# Minibinder design review: tRNA (guanine-N(7)-)-methyltransferase

Target, tRNA (guanine-N(7)-)-methyltransferase: MIRQIRSFVRREGRLTTGQANALETLWPLWGLDFADPRLSELLAEPAPVTLEIGFGNGASLAAMAAARPDRRFIGIEVHRPGVGQLLQQIEQLSLTNIHILCHDAVEVLRESIPENSLDGVQIFFPDPWPKKRHHKRRLIQSEFIQLVCARLRPEGQIHLATDWQDYAQQMLAVLDAEPGLKNDAGRGCFSPRPEYRPLTKFEQRGQRLGHGVWDLMYTRAALT

Starting binder: MTREEKYREIKKAFKKLPKKTRKAAERRLEEFRKRGLTASFRVFLSNLVKAFPELLKHLREEYL

Co-folded model of the target and the binder:
Amino acid sequence: MIRQIRSFVRREGRLTTGQANALETLWPLWGLDFADPRLSELLAEPAPVTLEIGFGNGASLAAMAAARPDRRFIGIEVHRPGVGQLLQQIEQLSLTNIHILCHDAVEVLRESIPENSLDGVQIFFPDPWPKKRHHKRRLIQSEFIQLVCARLRPEGQIHLATDWQDYAQQMLAVLDAEPGLKNDAGRGCFSPRPEYRPLTKFEQRGQRLGHGVWDLMYTRAALT
Amino acid sequence: MTREEKYREIKKAFKKLPKKTRKAAERRLEEFRKRGLTASFRVFLSNLVKAFPELLKHLREEYL
């Protein structure tokens, strides 16, 4: 391994027939190839753009895009069944404001997203890698956050959510230490859930025993 | 050509697409009707032609 700055991924699941069909027939409409040089031109167009990293099955992202047709969304996911599921939801909801990258998120940020181009980045429930020997696999580390911050425009926001307490504390420490970011809730504080992040089933039915969900909201400082 | 004439020409070309792809592509075409030939629309058409090369015979070069 030449450089350890890329996301770690879990084993890919099997494709259903519907997901495979979506990847064949709908991907050309909403998918973007990692190497496409025109991605920067697309990002330069008007309307705010939010990047979601690791959108899973796409239900949250699809709901947000449906609620805000005045905004643009780009989803990054390496899990092909999830990409297929999001494509199906785009069709079901008749959405026109989502694009999809099926590629490693660190490589996309480094190679394909211009500096100062994103209005928002959201990362919900990234893998917590609960064993201490695996914590280096966690996505939210200083180098990754520096990469994200450079791609946000001034006043752009990063929104993290996790239901894993010690990962939430790690996120808080990493983001509070980043000089280019301001904690919207104040240093050392978690944010209330903003309305655009859908409640989880556990949040809707009350908290799990001994666990909650922690949101973190940070704004990139104006350039000096 | 007027934008409405271009819209109808592109919509006719989309009839060559598989049904599922055509329905989604026609939704994007409504954006062209409202905003004209934006960079995002040209990227969309280029990607569509890459996936369905037969469309190239039915689209003007200026659209790409």

All structures and binding effects described here are computed predictions, not measurements.

## Near target T25 and E45

Round 1 combines K20D and R35A in the binder, and predicted affinity is about the same. D20, in a loop, rests against target T25, which the lysine only grazed, while A35 gives up a faint contact with target E45. Binder R28 gains a salt bridge to target E91, but binder A24, R27 and A39 lose contacts, so the changes may cancel. The starting design remains the incumbent.

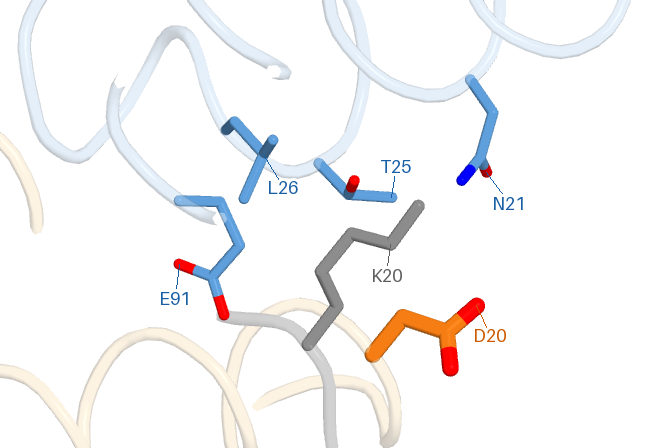
K20D near target T25 and L26, with the old side chain gray, the new one orange and target residues blue. Each close-up shows one of several predicted models, with close polar atoms joined by dashes; the text goes by what most predictions agree on, which may be fewer bonds.

Round 2 tries A39I, and predicted affinity is far lower. In the incumbent, this helix 3 alanine lies against target E45 and hydrogen-bonds to it through its own backbone. The variant cannot be placed reliably. A bulky, β-branched side chain may not fit so close to the target.

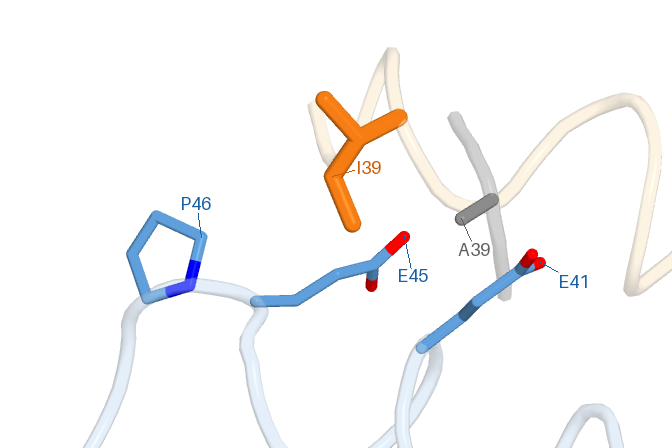
A39I laid onto the earlier design's pose, beside target E41, E45 and P46.

## Binder helix 2 and the surface around target L29

With R27L, R28M and L48F together in round 3, predicted affinity is lower. The helix 2 arginines lie against the target, R27 at S94 and R28 at W30, while L48 in helix 3 only brushes target P28 and L29. The variant's position is uncertain, and no single replacement can be blamed.

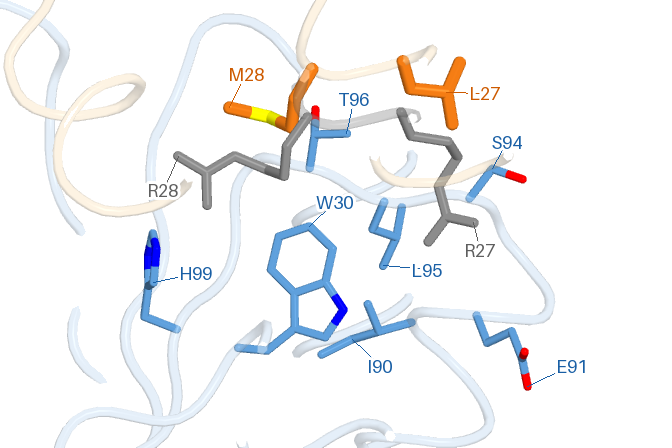
R27L and R28M near target W30, E91 and S94.

Round 4 makes R35Q, leaving predicted affinity essentially unchanged. The arginine's marginal contact with target E45 disappears, and glutamine finds no lasting partner. As in round 1, this helix 2 charge seems to contribute little. The incumbent stays.

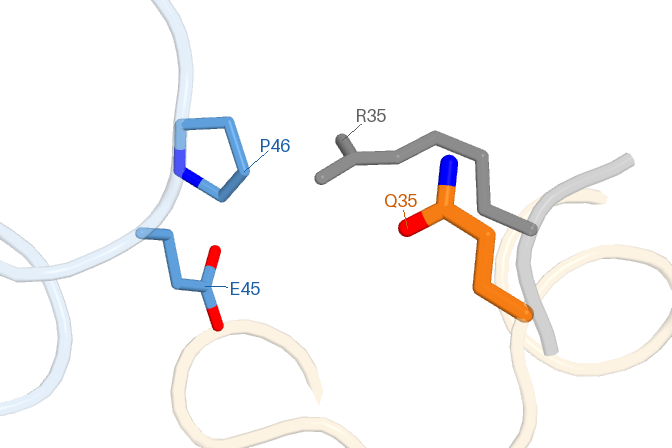
R35Q beside target E45 and P46.

R27L alone, in round 5, also leaves predicted affinity about level and is not kept. Leucine loses the arginine's contact with target S94 and forms no stable substitute. That contact appears dispensable, which suggests that round 3 suffered from R28M, L48F or the combination.

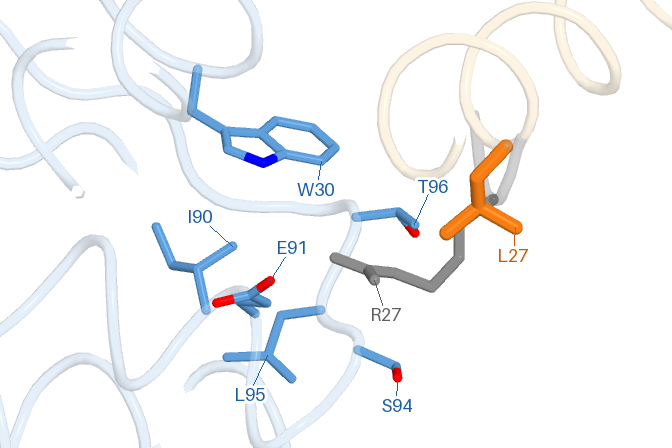
R27L near target E91, S94 and L95.

Round 6 pairs R27K with R28F and gives lower predicted affinity. The replacements alter the binder's contact points with target S94 and W30, and no dependable binding arrangement emerges. Since position 27 tolerates even leucine, the phenylalanine is the likelier cause.

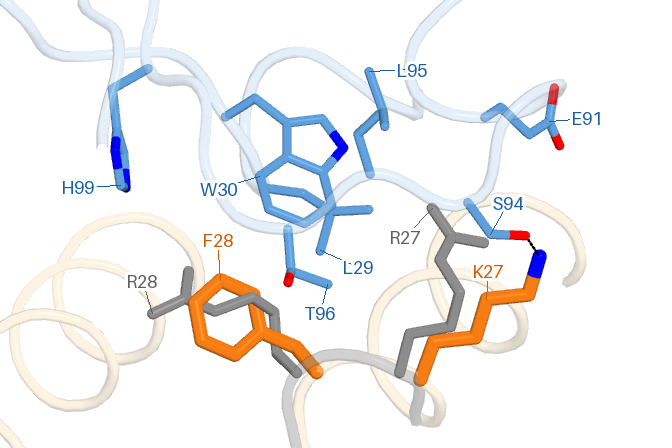
R27K and R28F near target L29, W30 and S94.

For A25D with F44L in round 7, predicted affinity is much lower. Both original residues face target L29, with A25 skimming it from helix 2 and F44 pressing against it from helix 3. The variant has no reliable placement. A carboxylate beside this nonpolar leucine could be costly, as could a shorter side chain at 44, but the round cannot separate them.

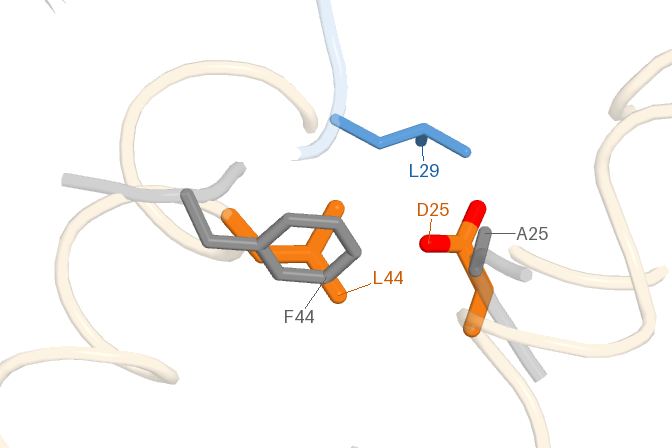
F44L and A25D around target L29.

Round 8 introduces A24F and R28G, and predicted affinity is lower. Binder A24 sits against target L29, where a ring may be too large. Glycine removes the side chain that meets target W30 and may also loosen helix 2. Both explanations are tentative, because the modelled complex is uncertain.

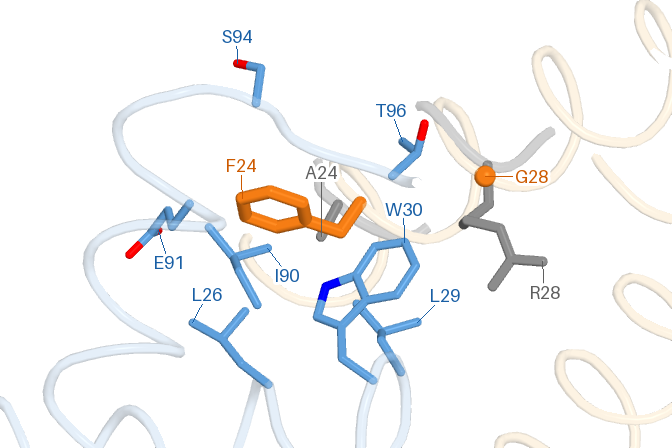
A24F and R28G near target L26, L29 and W30.

Predicted affinity is also lower in round 9, which tests R28Y alone. Tyrosine might be expected to pair well with target W30, yet the variant finds no well-defined position. A rigid ring may be unable to lie along the tryptophan as the flexible arginine does.

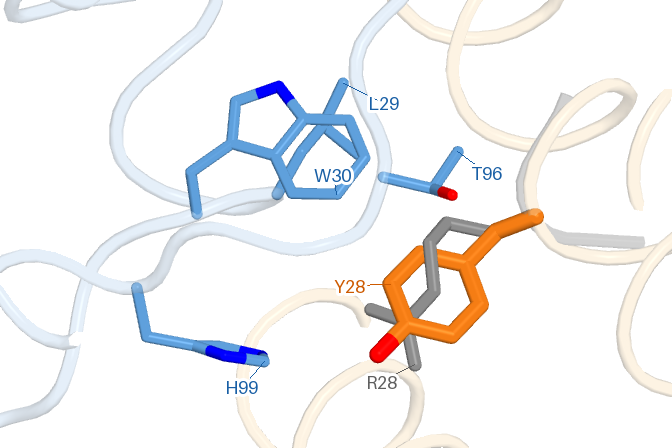
R28Y beside target L29 and W30.

Round 10 brings T21K, E31G and R35P, and predicted affinity is far lower. In the incumbent, binder T21 hydrogen-bonds to the backbone of target T25, while E31 and R35 have only glancing contacts with target T96 and E45. The variant cannot be positioned with confidence. Glycine and proline both tend to destabilize helices, so damage to helix 2 is plausible, though the lysine may contribute.

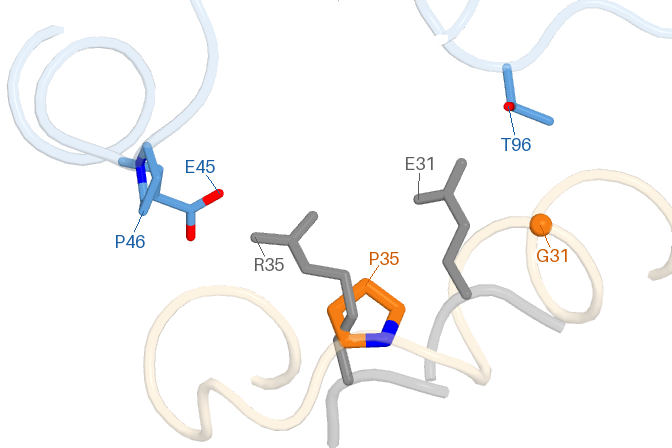
E31G and R35P laid onto the earlier design's pose, near target E45, P46 and T96.

## Binder helix 3 and the patch around target L32

Round 11 combines T21F and V43Y, and predicted affinity is higher. F21 trades the hydrogen bond for side-chain contact with target T25. Where valine met only target R38, Y43 also reaches L32 and D36 and hydrogen-bonds to the backbone of D33. Binder N47 gains a hydrogen bond to the backbone of target P28. Broader coverage probably helps, though neither replacement can take sole credit. The pair enters the incumbent.

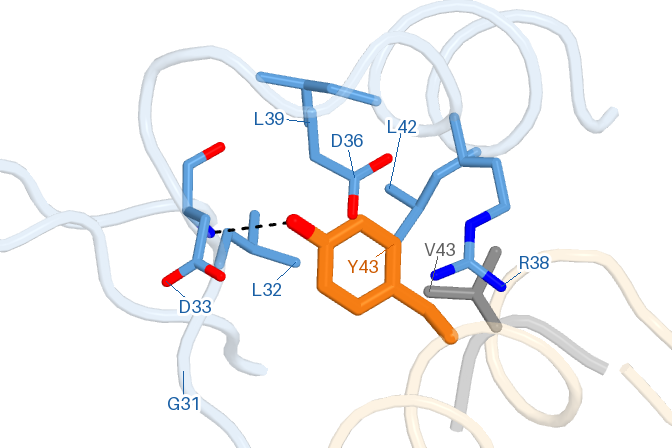
V43Y among target L32, D33, D36 and R38.

In round 12, Y43I makes predicted affinity much higher still, and this variant becomes the incumbent. Isoleucine gives up the hydrogen bond to target D33, keeps L32 and R38, and adds L42. A compact hydrophobic side chain seems to suit these leucines better than a long ring with a polar tip. Elsewhere, binder R42 gains a salt bridge to target E41 and binder K50 no longer sits near the like charge of target R38, while binder R27 and A39 each lose some contact.

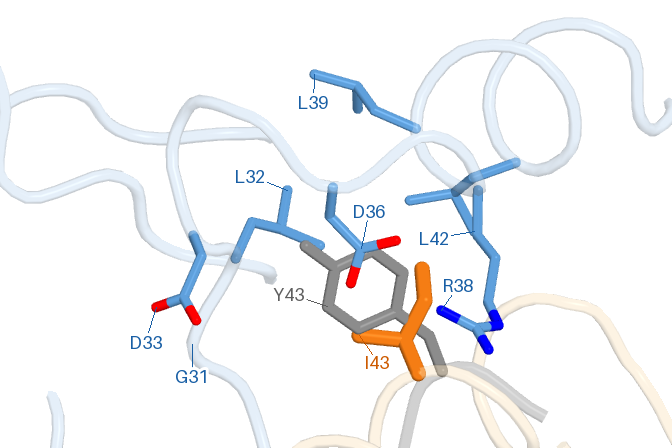
Y43I among target L32, R38 and L42.

## Target L29, W30 and the neighboring loop

Round 13 tests R28F alone, and predicted affinity is far lower. The incumbent's R28 lies against target L29 and W30 and hydrogen-bonds to the L29 backbone. A phenylalanine side chain cannot make that bond, and the variant has no trustworthy placement. The result echoes the tyrosine of round 9.

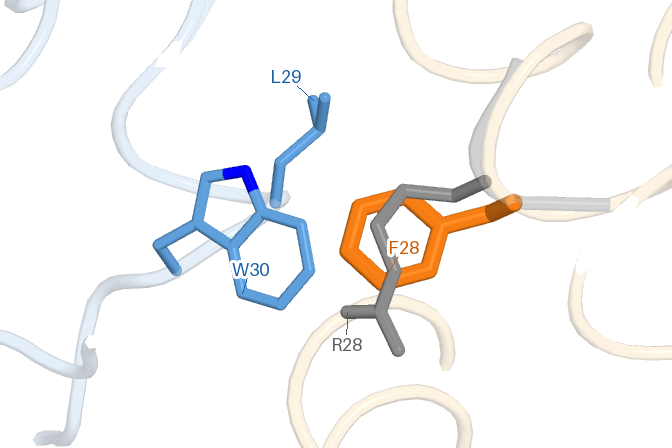
R28F laid onto the earlier design's pose, beside target L29 and W30.

R28L in round 14 likewise gives much lower predicted affinity. The binder shifts, and L28 meets target T96 instead of L29 and W30. Binder F21 moves from target T25 to L26 and L29, binder A24 leaves target L29, and binder R27 loses a salt bridge to target E91. In this incumbent, the arginine appears to hold helix 2 in register.

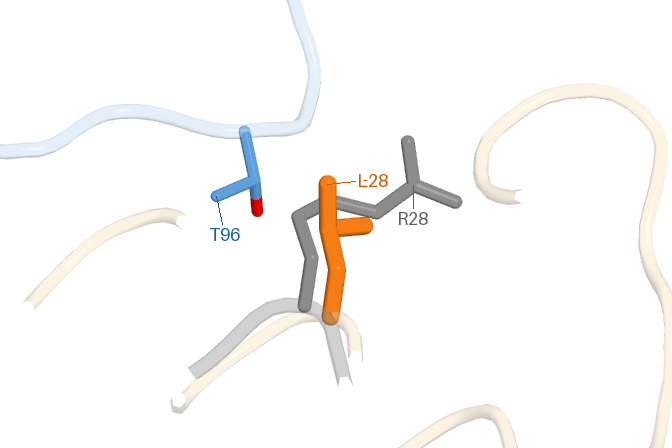
R28L near target T96, with the old binder laid onto the new pose.

Round 15 makes I43Y, F44R and L48V, and predicted affinity is far lower. These replacements affect the binder's contacts with target L32, R38 and L42, with L29, and marginally with P28. The resulting complex is too uncertain to interpret. Reversing round 12 probably explains part of the loss, but the effects of the other two replacements are unresolved.

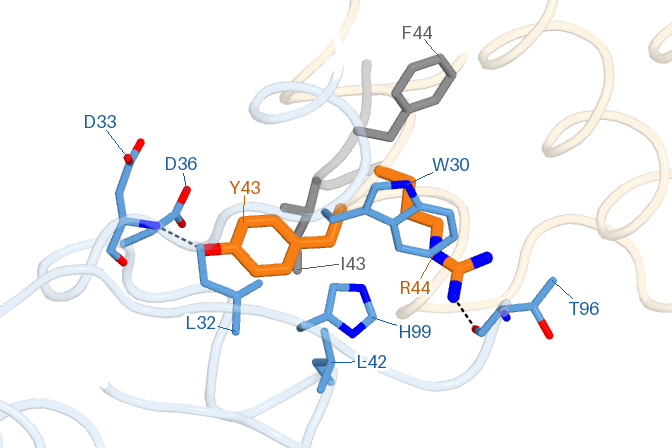
I43Y and F44R near target W30, L32, D36 and L42.

Round 16 combines R28L, F44R and S46R, and predicted affinity is higher. L28 has no lasting contact with the target. R44 lies against target L29, as phenylalanine did, and also hydrogen-bonds to its backbone. It may take over the role of R28, which would explain why leucine is tolerated here but not in round 14.

Where serine only grazed target R38, R46 forms a salt bridge with target D36 and rests on P37, although it is close to the positive charge of R38. Binder K20, R27 and L48 gain contact with target E24, L29 and P28 respectively, while binder A39, S40 and R42 lose polar contacts with target E45, H99 and E41. The gain belongs to the three replacements together, and all are kept.

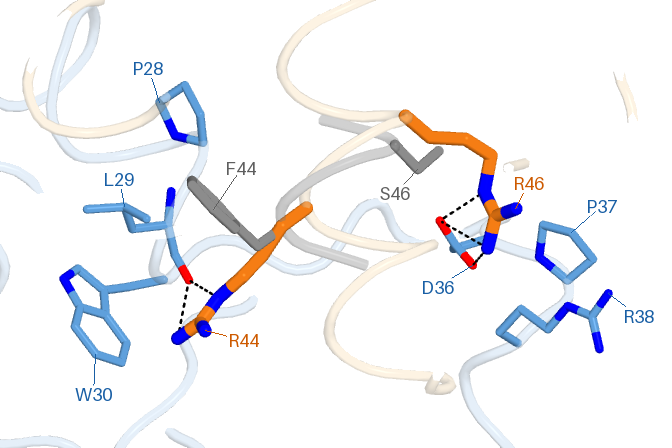
F44R and S46R near target L29, D36, P37 and R38.

## The whole complex

The round 16 design is the best overall. It differs from the start by T21F, R28L, V43I, F44R and S46R, with far higher predicted affinity and a confidently modelled interface.

Final binder: MTREEKYREIKKAFKKLPKKFRKAAERLLEEFRKRGLTASFRIRLRNLVKAFPELLKHLREEYL

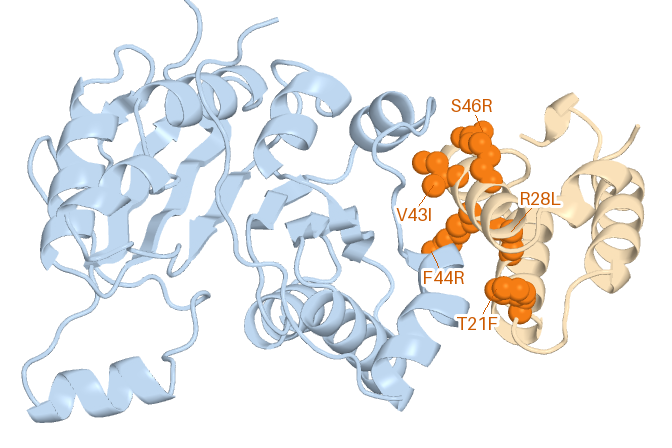
The final complex, with the target pale blue, the binder pale orange and side chains that differ from the start as orange spheres.

## What this target wants

The predictions favor a compact hydrophobic side chain at binder position 43, against target L32, R38 and L42. Isoleucine over tyrosine is the clearest isolated gain. They also favor an arginine that lies along target L29 and hydrogen-bonds to its backbone, apparently from either position 28 or 44. Binder A24 adds contact with L29, F21 covers target E24 and T25, and N47 and L48 meet target P28, with N47 bonding to the backbone of P28 and G31.

Around this center, the best model pairs positive binder residues with target carboxylates: K20 with E24, K23 and R27 with E91, R46 with D36, and K50 with D33. These pairings are not individually established, and binder R42 and R46 both sit near the like charge of target R38. Positions 27 and 35 tolerate some replacements in the starting design.

The predictions argue against isoleucine in place of the small A39, aromatic rings at 28, and removing R28 with nothing else to bond to the backbone of target L29. Glycine or proline in helix 2, aspartate at 25 and phenylalanine at 24 also merit caution, though each appears only alongside other replacements.